# Substitutions in a minibinder against a PadR domain protein

The target is the transcription regulator PadR N-terminal domain-containing protein.

Target sequence: MGNSKLYRGSLHTIILKLLEEHGKMYGYEITQKVKEITKGELNITEGALYPALHKLEAEELLDVEIAKVENRLRKYYKLTEKGSIETESKLKELEEYIRNMHTLVNAKWSI

Starting binder sequence: SKEEVKKIMDIKEEEIIKLLEKAERLRKEGLTKENKRKIKIAKAQIDELFRELHVLDEILDELAQ

A model of the two together, with the target as the first chain:
Amino acid sequence: MGNSKLYRGSLHTIILKLLEEHGKMYGYEITQKVKEITKGELNITEGALYPALHKLEAEELLDVEIAKVENRLRKYYKLTEKGSIETESKLKELEEYIRNMHTLVNAKWSI
Amino acid sequence: SKEEVKKIMDIKEEEIIKLLEKAERLRKEGLTKENKRKIKIAKAQIDELFRELHVLDEILDELAQ
Repeated sequence: MGNSKLYRGSLHTIILKLLEEHGKMYGYEITQKVKEITKGELNITEGALYPALHKLEAEELLDVEIAKVENRLRKYYKLTEKGSIETESKLKELEEYIRNMHTLVNAKWSI
Repeated sequence: SKEEVKKIMDIKEEEIIKLLEKAERLRKEGLTKENKRKIKIAKAQIDELFRELHVLDEILDELAQ
């Protein structure tokens, strides 16, 4: 298990980004997509995922859809309109943070 | 066996359907404070059943290998 402190602070944003990009997904798909995108370096456990999904749903950022797929019930998550707006805001904040850190790391210091 | 796992999954899906019907009936009665609480409990039970179904899905996948 890697250092989860930074990772925990980003989990909600990761979930929102995946749903924005891929549309509705069920929890297993979310864990697999994160693992795929990060080439196995970020492994979201179910113990972390489902509380995060529940919190995002309670904040009205996600909707839930229960549907029958291949004769089995699936619980899908998708962004609400509020969730889409929040996702855009959070991604802009993250991009600015990344840009600032990139600048800092590559900065040349002058007297 | 695969057949036993599938039967357990069927039972849990039937429980989910019953809880969904209960929640819908409560919504039709009116969203009193008590009915909102009962719906919240039913939703938590549904979430637990989906987590159990996910574990059973993993078992089925392993049995297929």

Every structure here is a computed model, and every binding outcome is a prediction rather than a measurement.

1. The K6E and E13Y substitutions seem to hurt predicted binding badly. In the starting design, the first incumbent, binder Glu13 forms a salt bridge with target Arg72 and a hydrogen bond to the backbone of target Leu73, while binder Lys6 only grazes the arginine. The variant cannot be placed reliably on the target. Trading the carboxylate for a bulky neutral ring is a plausible cause, although K6E may contribute.

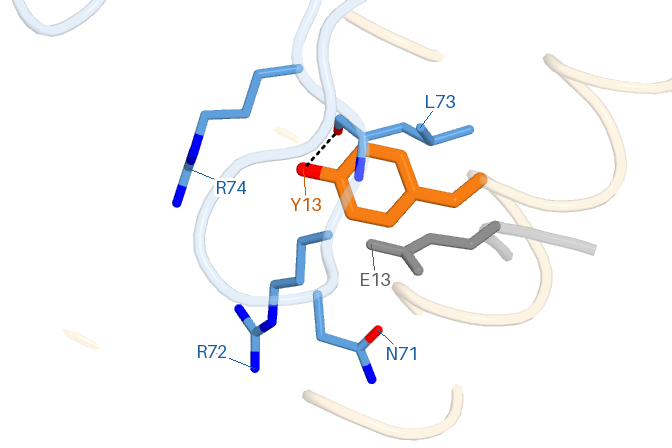
E13Y beside target Arg72 and Leu73, with the old side chain gray, the new one orange and target residues blue. The close-ups each come from a single predicted structure, whose polar contacts are dashed; a bond that most other predictions lack is treated as absent in the text.

2. Relative to the incumbent, K6R, E13D, E34R and L56D greatly weaken the modelled association. Aspartate keeps the charge of binder Glu13, arginine keeps that of Lys6, and neither Glu34 nor Leu56 has a lasting target contact. No dependable binding mode emerges, and the old contacts do not explain why.

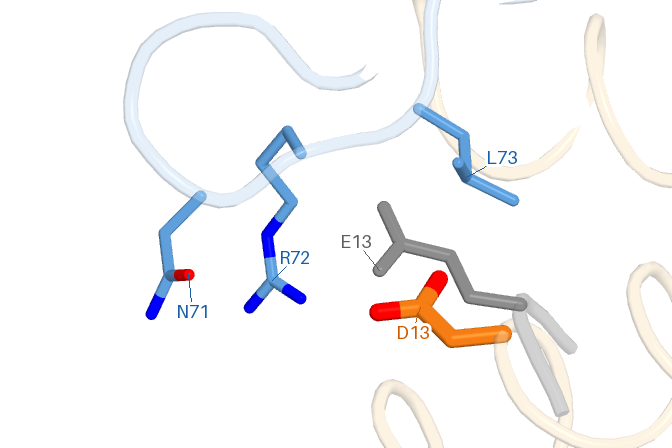
E13D near target Arg72 and Leu73, with the variant laid onto the incumbent's pose.

3. For K6S, L20V, D47E and D57E, the prediction is about equal to the incumbent's. Binder Ser6 gains a hydrogen bond to target Arg72, while the smaller Val20 scarcely reaches target Ile66. Both lengthened acids keep their salt bridges, position 47 with target Lys75 and position 57 with target Arg74. Binder Glu47 also hydrogen-bonds to target His54 but approaches the like charge of target Glu57. Gains and losses may cancel, and the starting design stays.

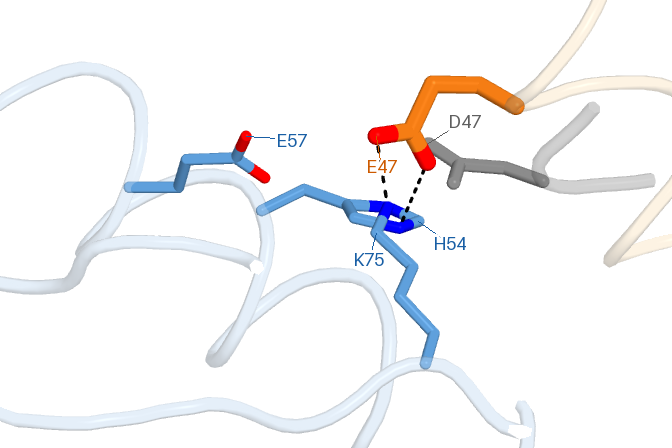
D47E among target His54, Glu57 and Lys75.

4. The K6R and I17E substitutions appear to help predicted binding greatly, and both enter the incumbent. Binder Arg6 still only brushes target Arg72. Binder Glu17 keeps the isoleucine's faint contact with target Leu73 and adds one with Lys68, whose positive charge may favor an acid nearby. On the second helix, binder His54 gains hydrogen bonds to target Tyr50 and the Tyr28 backbone, and settles against Thr31. Better seating of that helix may explain the gain, but neither substitution can be credited alone.

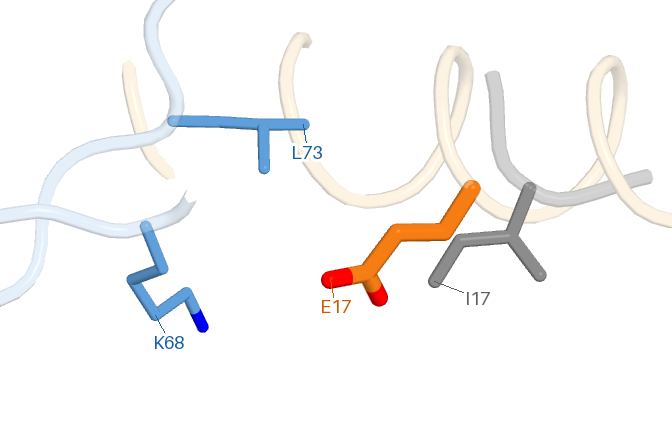
I17E beside target Lys68 and Leu73.

5. Relative to the new incumbent, I11V and E13D leave the computed association essentially unaltered and are not kept. Binder position 11 has no steady target contact with either side chain. The shorter Asp13 loses the hydrogen bond to the backbone of target Leu73, yet still rests against that residue and pairs with target Arg72. This suggests that charge matters more here than the hydrogen bond.

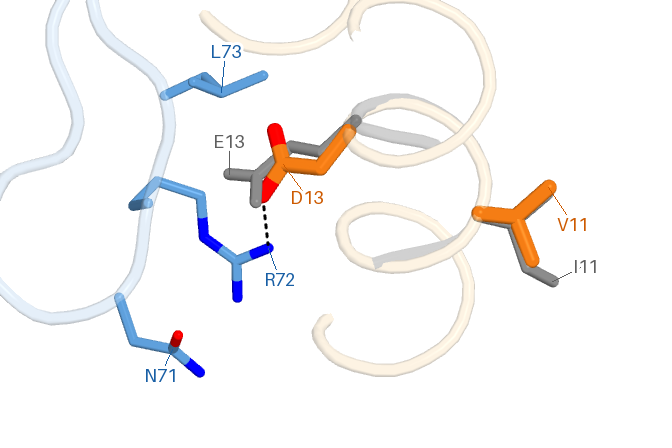
E13D and I11V, shown with target Asn71, Arg72 and Leu73.

6. With E13D and E34R, the prediction is level with the incumbent, which stays. Binder Asp13 again keeps the salt bridge and gives up the hydrogen bond, while the backbone of binder Met9 gains a hydrogen bond to target Arg72. Position 34 has no lasting target partner, which probably explains why its charge can be reversed here.

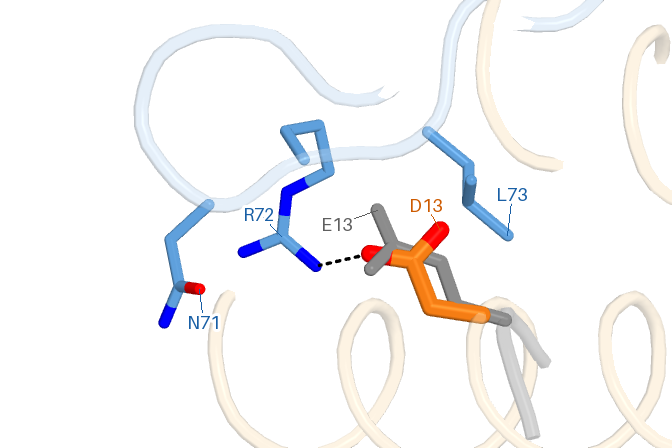
E13D next to target Asn71, Arg72 and Leu73.

7. Together, F50Y, R51E, H54D and D57V seem to hurt severely in the prediction. In the incumbent, binder Phe50 lies against target Ile66, Leu73, Arg74 and Lys75, binder Arg51 pairs with target Glu46, and binder Asp57 pairs with target Arg74. The substitutions put two acids near Glu46, remove the hydrogen-bonding ring of binder His54 and erase the charge at 57. Repulsion and lost polar contacts are likely causes, but there is no reliable complex to inspect.

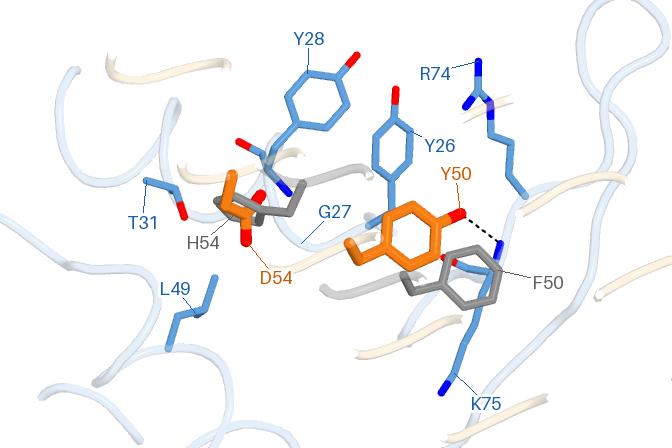
H54D and F50Y, with target residues including Tyr28, Thr31, Arg74 and Lys75.

8. Compared with the incumbent, L20M and F50Y sharply weaken the predicted association, leaving the binder's placement uncertain. Binder Leu20 and Phe50 meet target Ile66 from different helices. This nonpolar contact may poorly accommodate a hydroxyl, which is costly to bury, or a longer, more flexible methionine. The two effects cannot be separated.

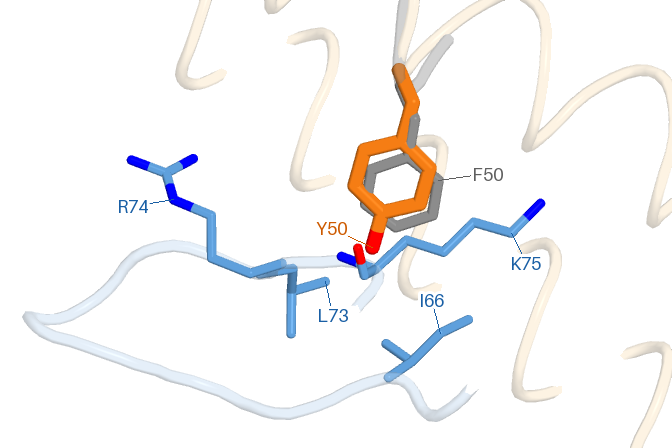
F50Y against target Ile66, Leu73, Arg74 and Lys75.

9. For E13D, E15Q, D57K and D61A, the computed result is far worse than the incumbent's, with no convincing docked arrangement. E13D has already been tolerated, and binder Glu15 has no steady target contact. Suspicion falls on D57K, which puts a positive charge where an acid pairs with target Arg74. D61A also removes a hydrogen bond to target Tyr28, so the blame remains an inference.

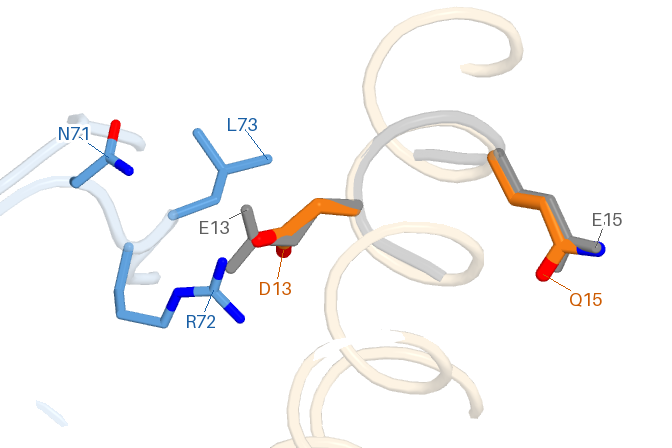
E13D and E15Q overlaid on the incumbent's pose, with target Arg72 and Leu73.

10. The H54P and D57I pair appears very harmful to modelled binding. In the incumbent, binder His54 nestles among target Tyr28, Thr31, Glu46 and Tyr50. Proline cannot reproduce its hydrogen bonds and tends to disrupt a helix, while isoleucine at 57 offers target Arg74 no countercharge. Either could explain why no trustworthy complex results.

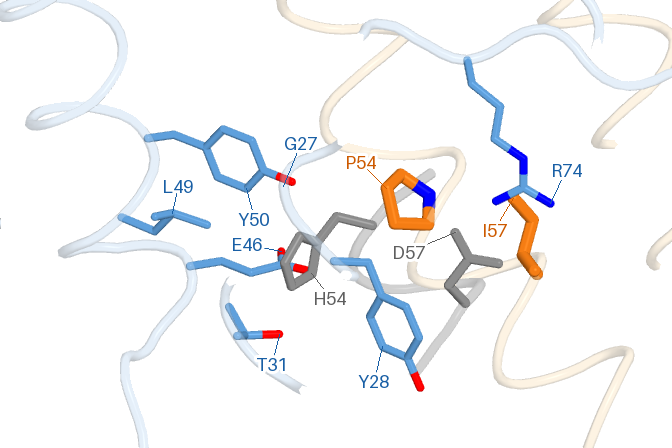
H54P and D57I among target residues including Tyr28, Glu46, Tyr50 and Arg74.

11. Relative to the incumbent, E13S and D57S greatly weaken the expected association, and the binder finds no settled position. Each removes an acid paired with a target arginine, Arg72 and Arg74 respectively. Serine is polar but short and neutral, so polarity alone seems insufficient at one or both sites.

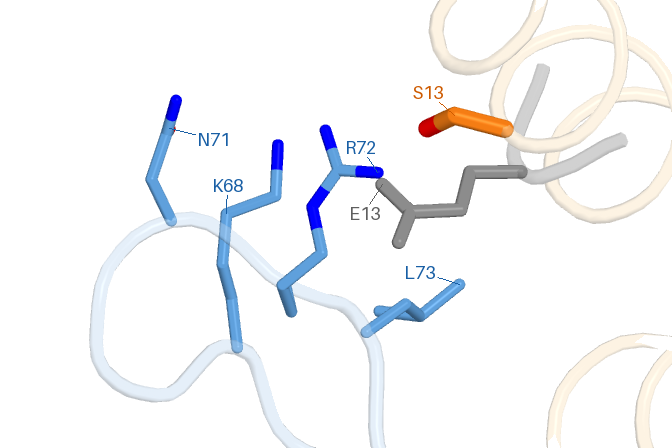
E13S laid onto the incumbent's pose, near target Lys68, Arg72 and Leu73.

12. With I11V, E13D, D57E and D61A, predicted binding roughly matches the incumbent's, and none is adopted. Binder Val11 makes no steady contact, and Asp13 retains only its salt bridge to target Arg72. Binder Glu57 stays against target Tyr28 but exchanges the Arg74 bridge for a hydrogen bond to target Tyr26. Binder Ala61 cannot hydrogen-bond to Tyr28 and hardly meets it. Thus the Arg74 bridge appears replaceable, at least while position 57 remains acidic.

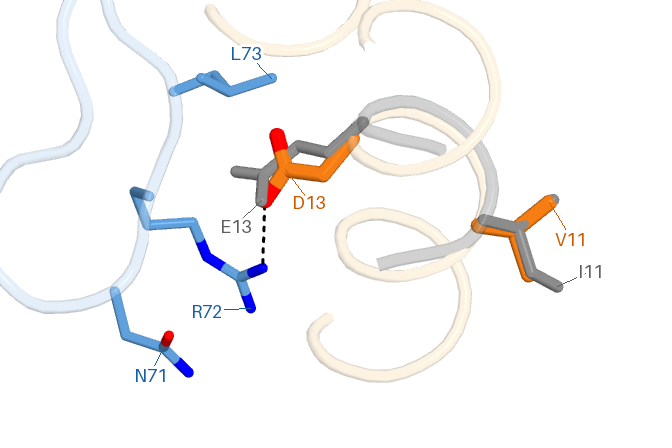
E13D and I11V, drawn with target Asn71, Arg72 and Leu73.

13. The M9Q, D10P, I16S and R51F substitutions seem to damage predicted binding heavily. In the incumbent, binder Met9 and Asp10 hold target Arg72 through packing and charge, Ile16 covers target Leu73, and Arg51 pairs with target Glu46. The variant removes two salt bridges, reduces nonpolar surface and puts proline in the first helix. Any of these might account for its uncertain placement.

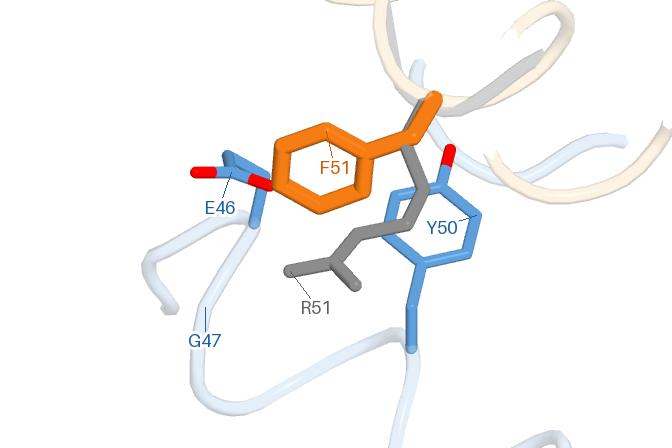
R51F superimposed on the incumbent's pose, beside target Glu46, Gly47 and Tyr50.

14. Against the incumbent, M9F, D47Q, E58M and D61K greatly weaken the computed association, and the binder docks differently. Position 9 leaves target Arg72 for target Leu6, Leu94 and Tyr97, and position 58 leaves target Tyr28 for Thr38 and Lys39. Binder Gln47 and Lys61 lose the contacts their predecessors make with target Lys75 and Tyr28. Removing three acids while adding nonpolar surface may disfavor the original, largely basic site.

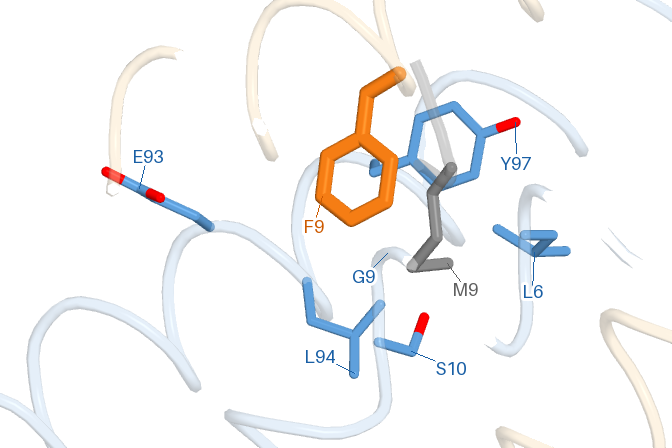
M9F near target Leu6, Leu94 and Tyr97, with the old binder laid onto the new pose.

15. For M9L, D47E, F50W and D61N, the prediction falls far below the incumbent's, without a credible binding geometry. D47E and loss of the acid at 61 have each been tolerated in other combinations. Tryptophan may be too large for the place binder Phe50 occupies against the target's strands, although branched Leu9 could also fit target Arg72 less well than methionine.

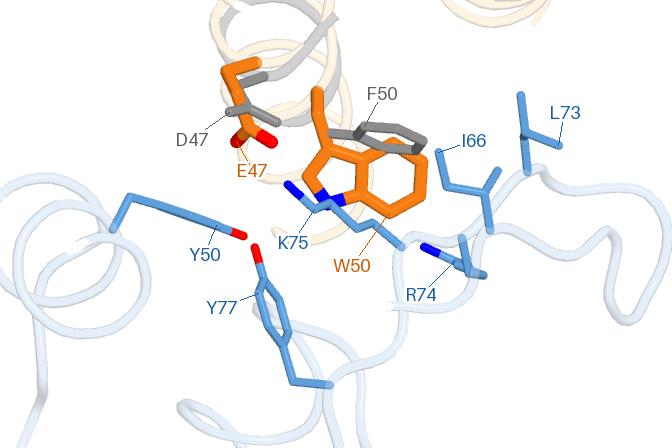
F50W and D47E overlaid on the incumbent's pose, with target Ile66, Leu73, Arg74 and Lys75.

16. The K7R, E48Q, L56D and D61A substitutions seem to help predicted binding, and all are carried forward. Binder positions 7, 48 and 56 have no steady target contact before or after, and Ala61 gives up a hydrogen bond to target Tyr28. Elsewhere, binder Lys43 gains a salt bridge with target Glu57. That may contribute, but contacts at the substituted positions do not explain the improvement.

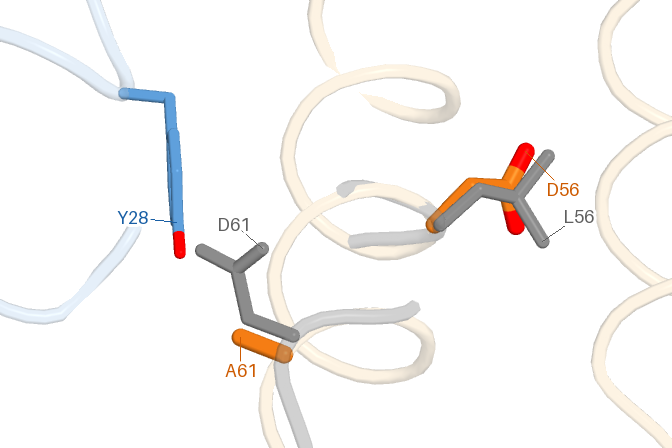
D61A and L56D, shown with target Tyr28.

The best design overall is variant 16, which carries K6R, K7R, I17E, E48Q, L56D and D61A. It is predicted to bind far better than the starting design, through a confidently modelled interface.

Final binder sequence: SKEEVRRIMDIKEEEIEKLLEKAERLRKEGLTKENKRKIKIAKAQIDQLFRELHVDDEILAELAQ

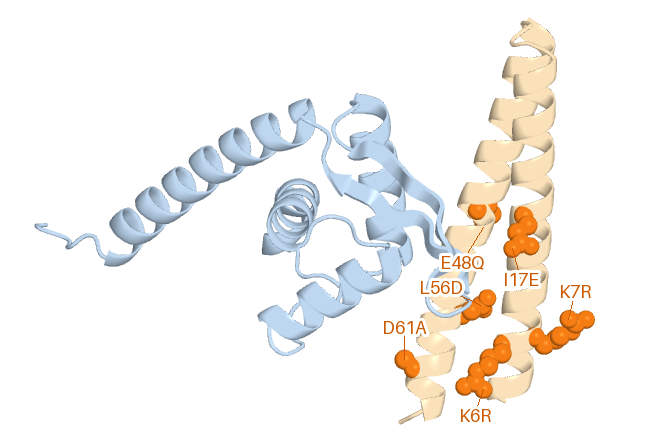
The final complex, with the target pale blue, the binder pale orange and side chains that differ from the start as orange spheres.

The predictions favor a binder that meets the target's basic strands with acids arranged around a nonpolar center. Binder Asp10 and Glu13 pair with target Arg72, Glu17 with target Lys68, Asp47 with target Lys75, and Asp57 with target Arg74. Either acid can serve at 13, 47 and 57. At the center, binder Ile16, Leu20 and Phe50 cover target Ile66 and Leu73, with binder Met9 against Arg72. Binder His54 supplies packing and hydrogen bonds around target Tyr28 and Tyr50, and binder Lys43 complements target Glu57.

The predictions disfavor variants with nonacidic residues at 13 or 57, larger rings at 50, replacements for binder His54, or proline in either helix. Each caution rests on substitutions made in combination, so the share due to any one remains uncertain.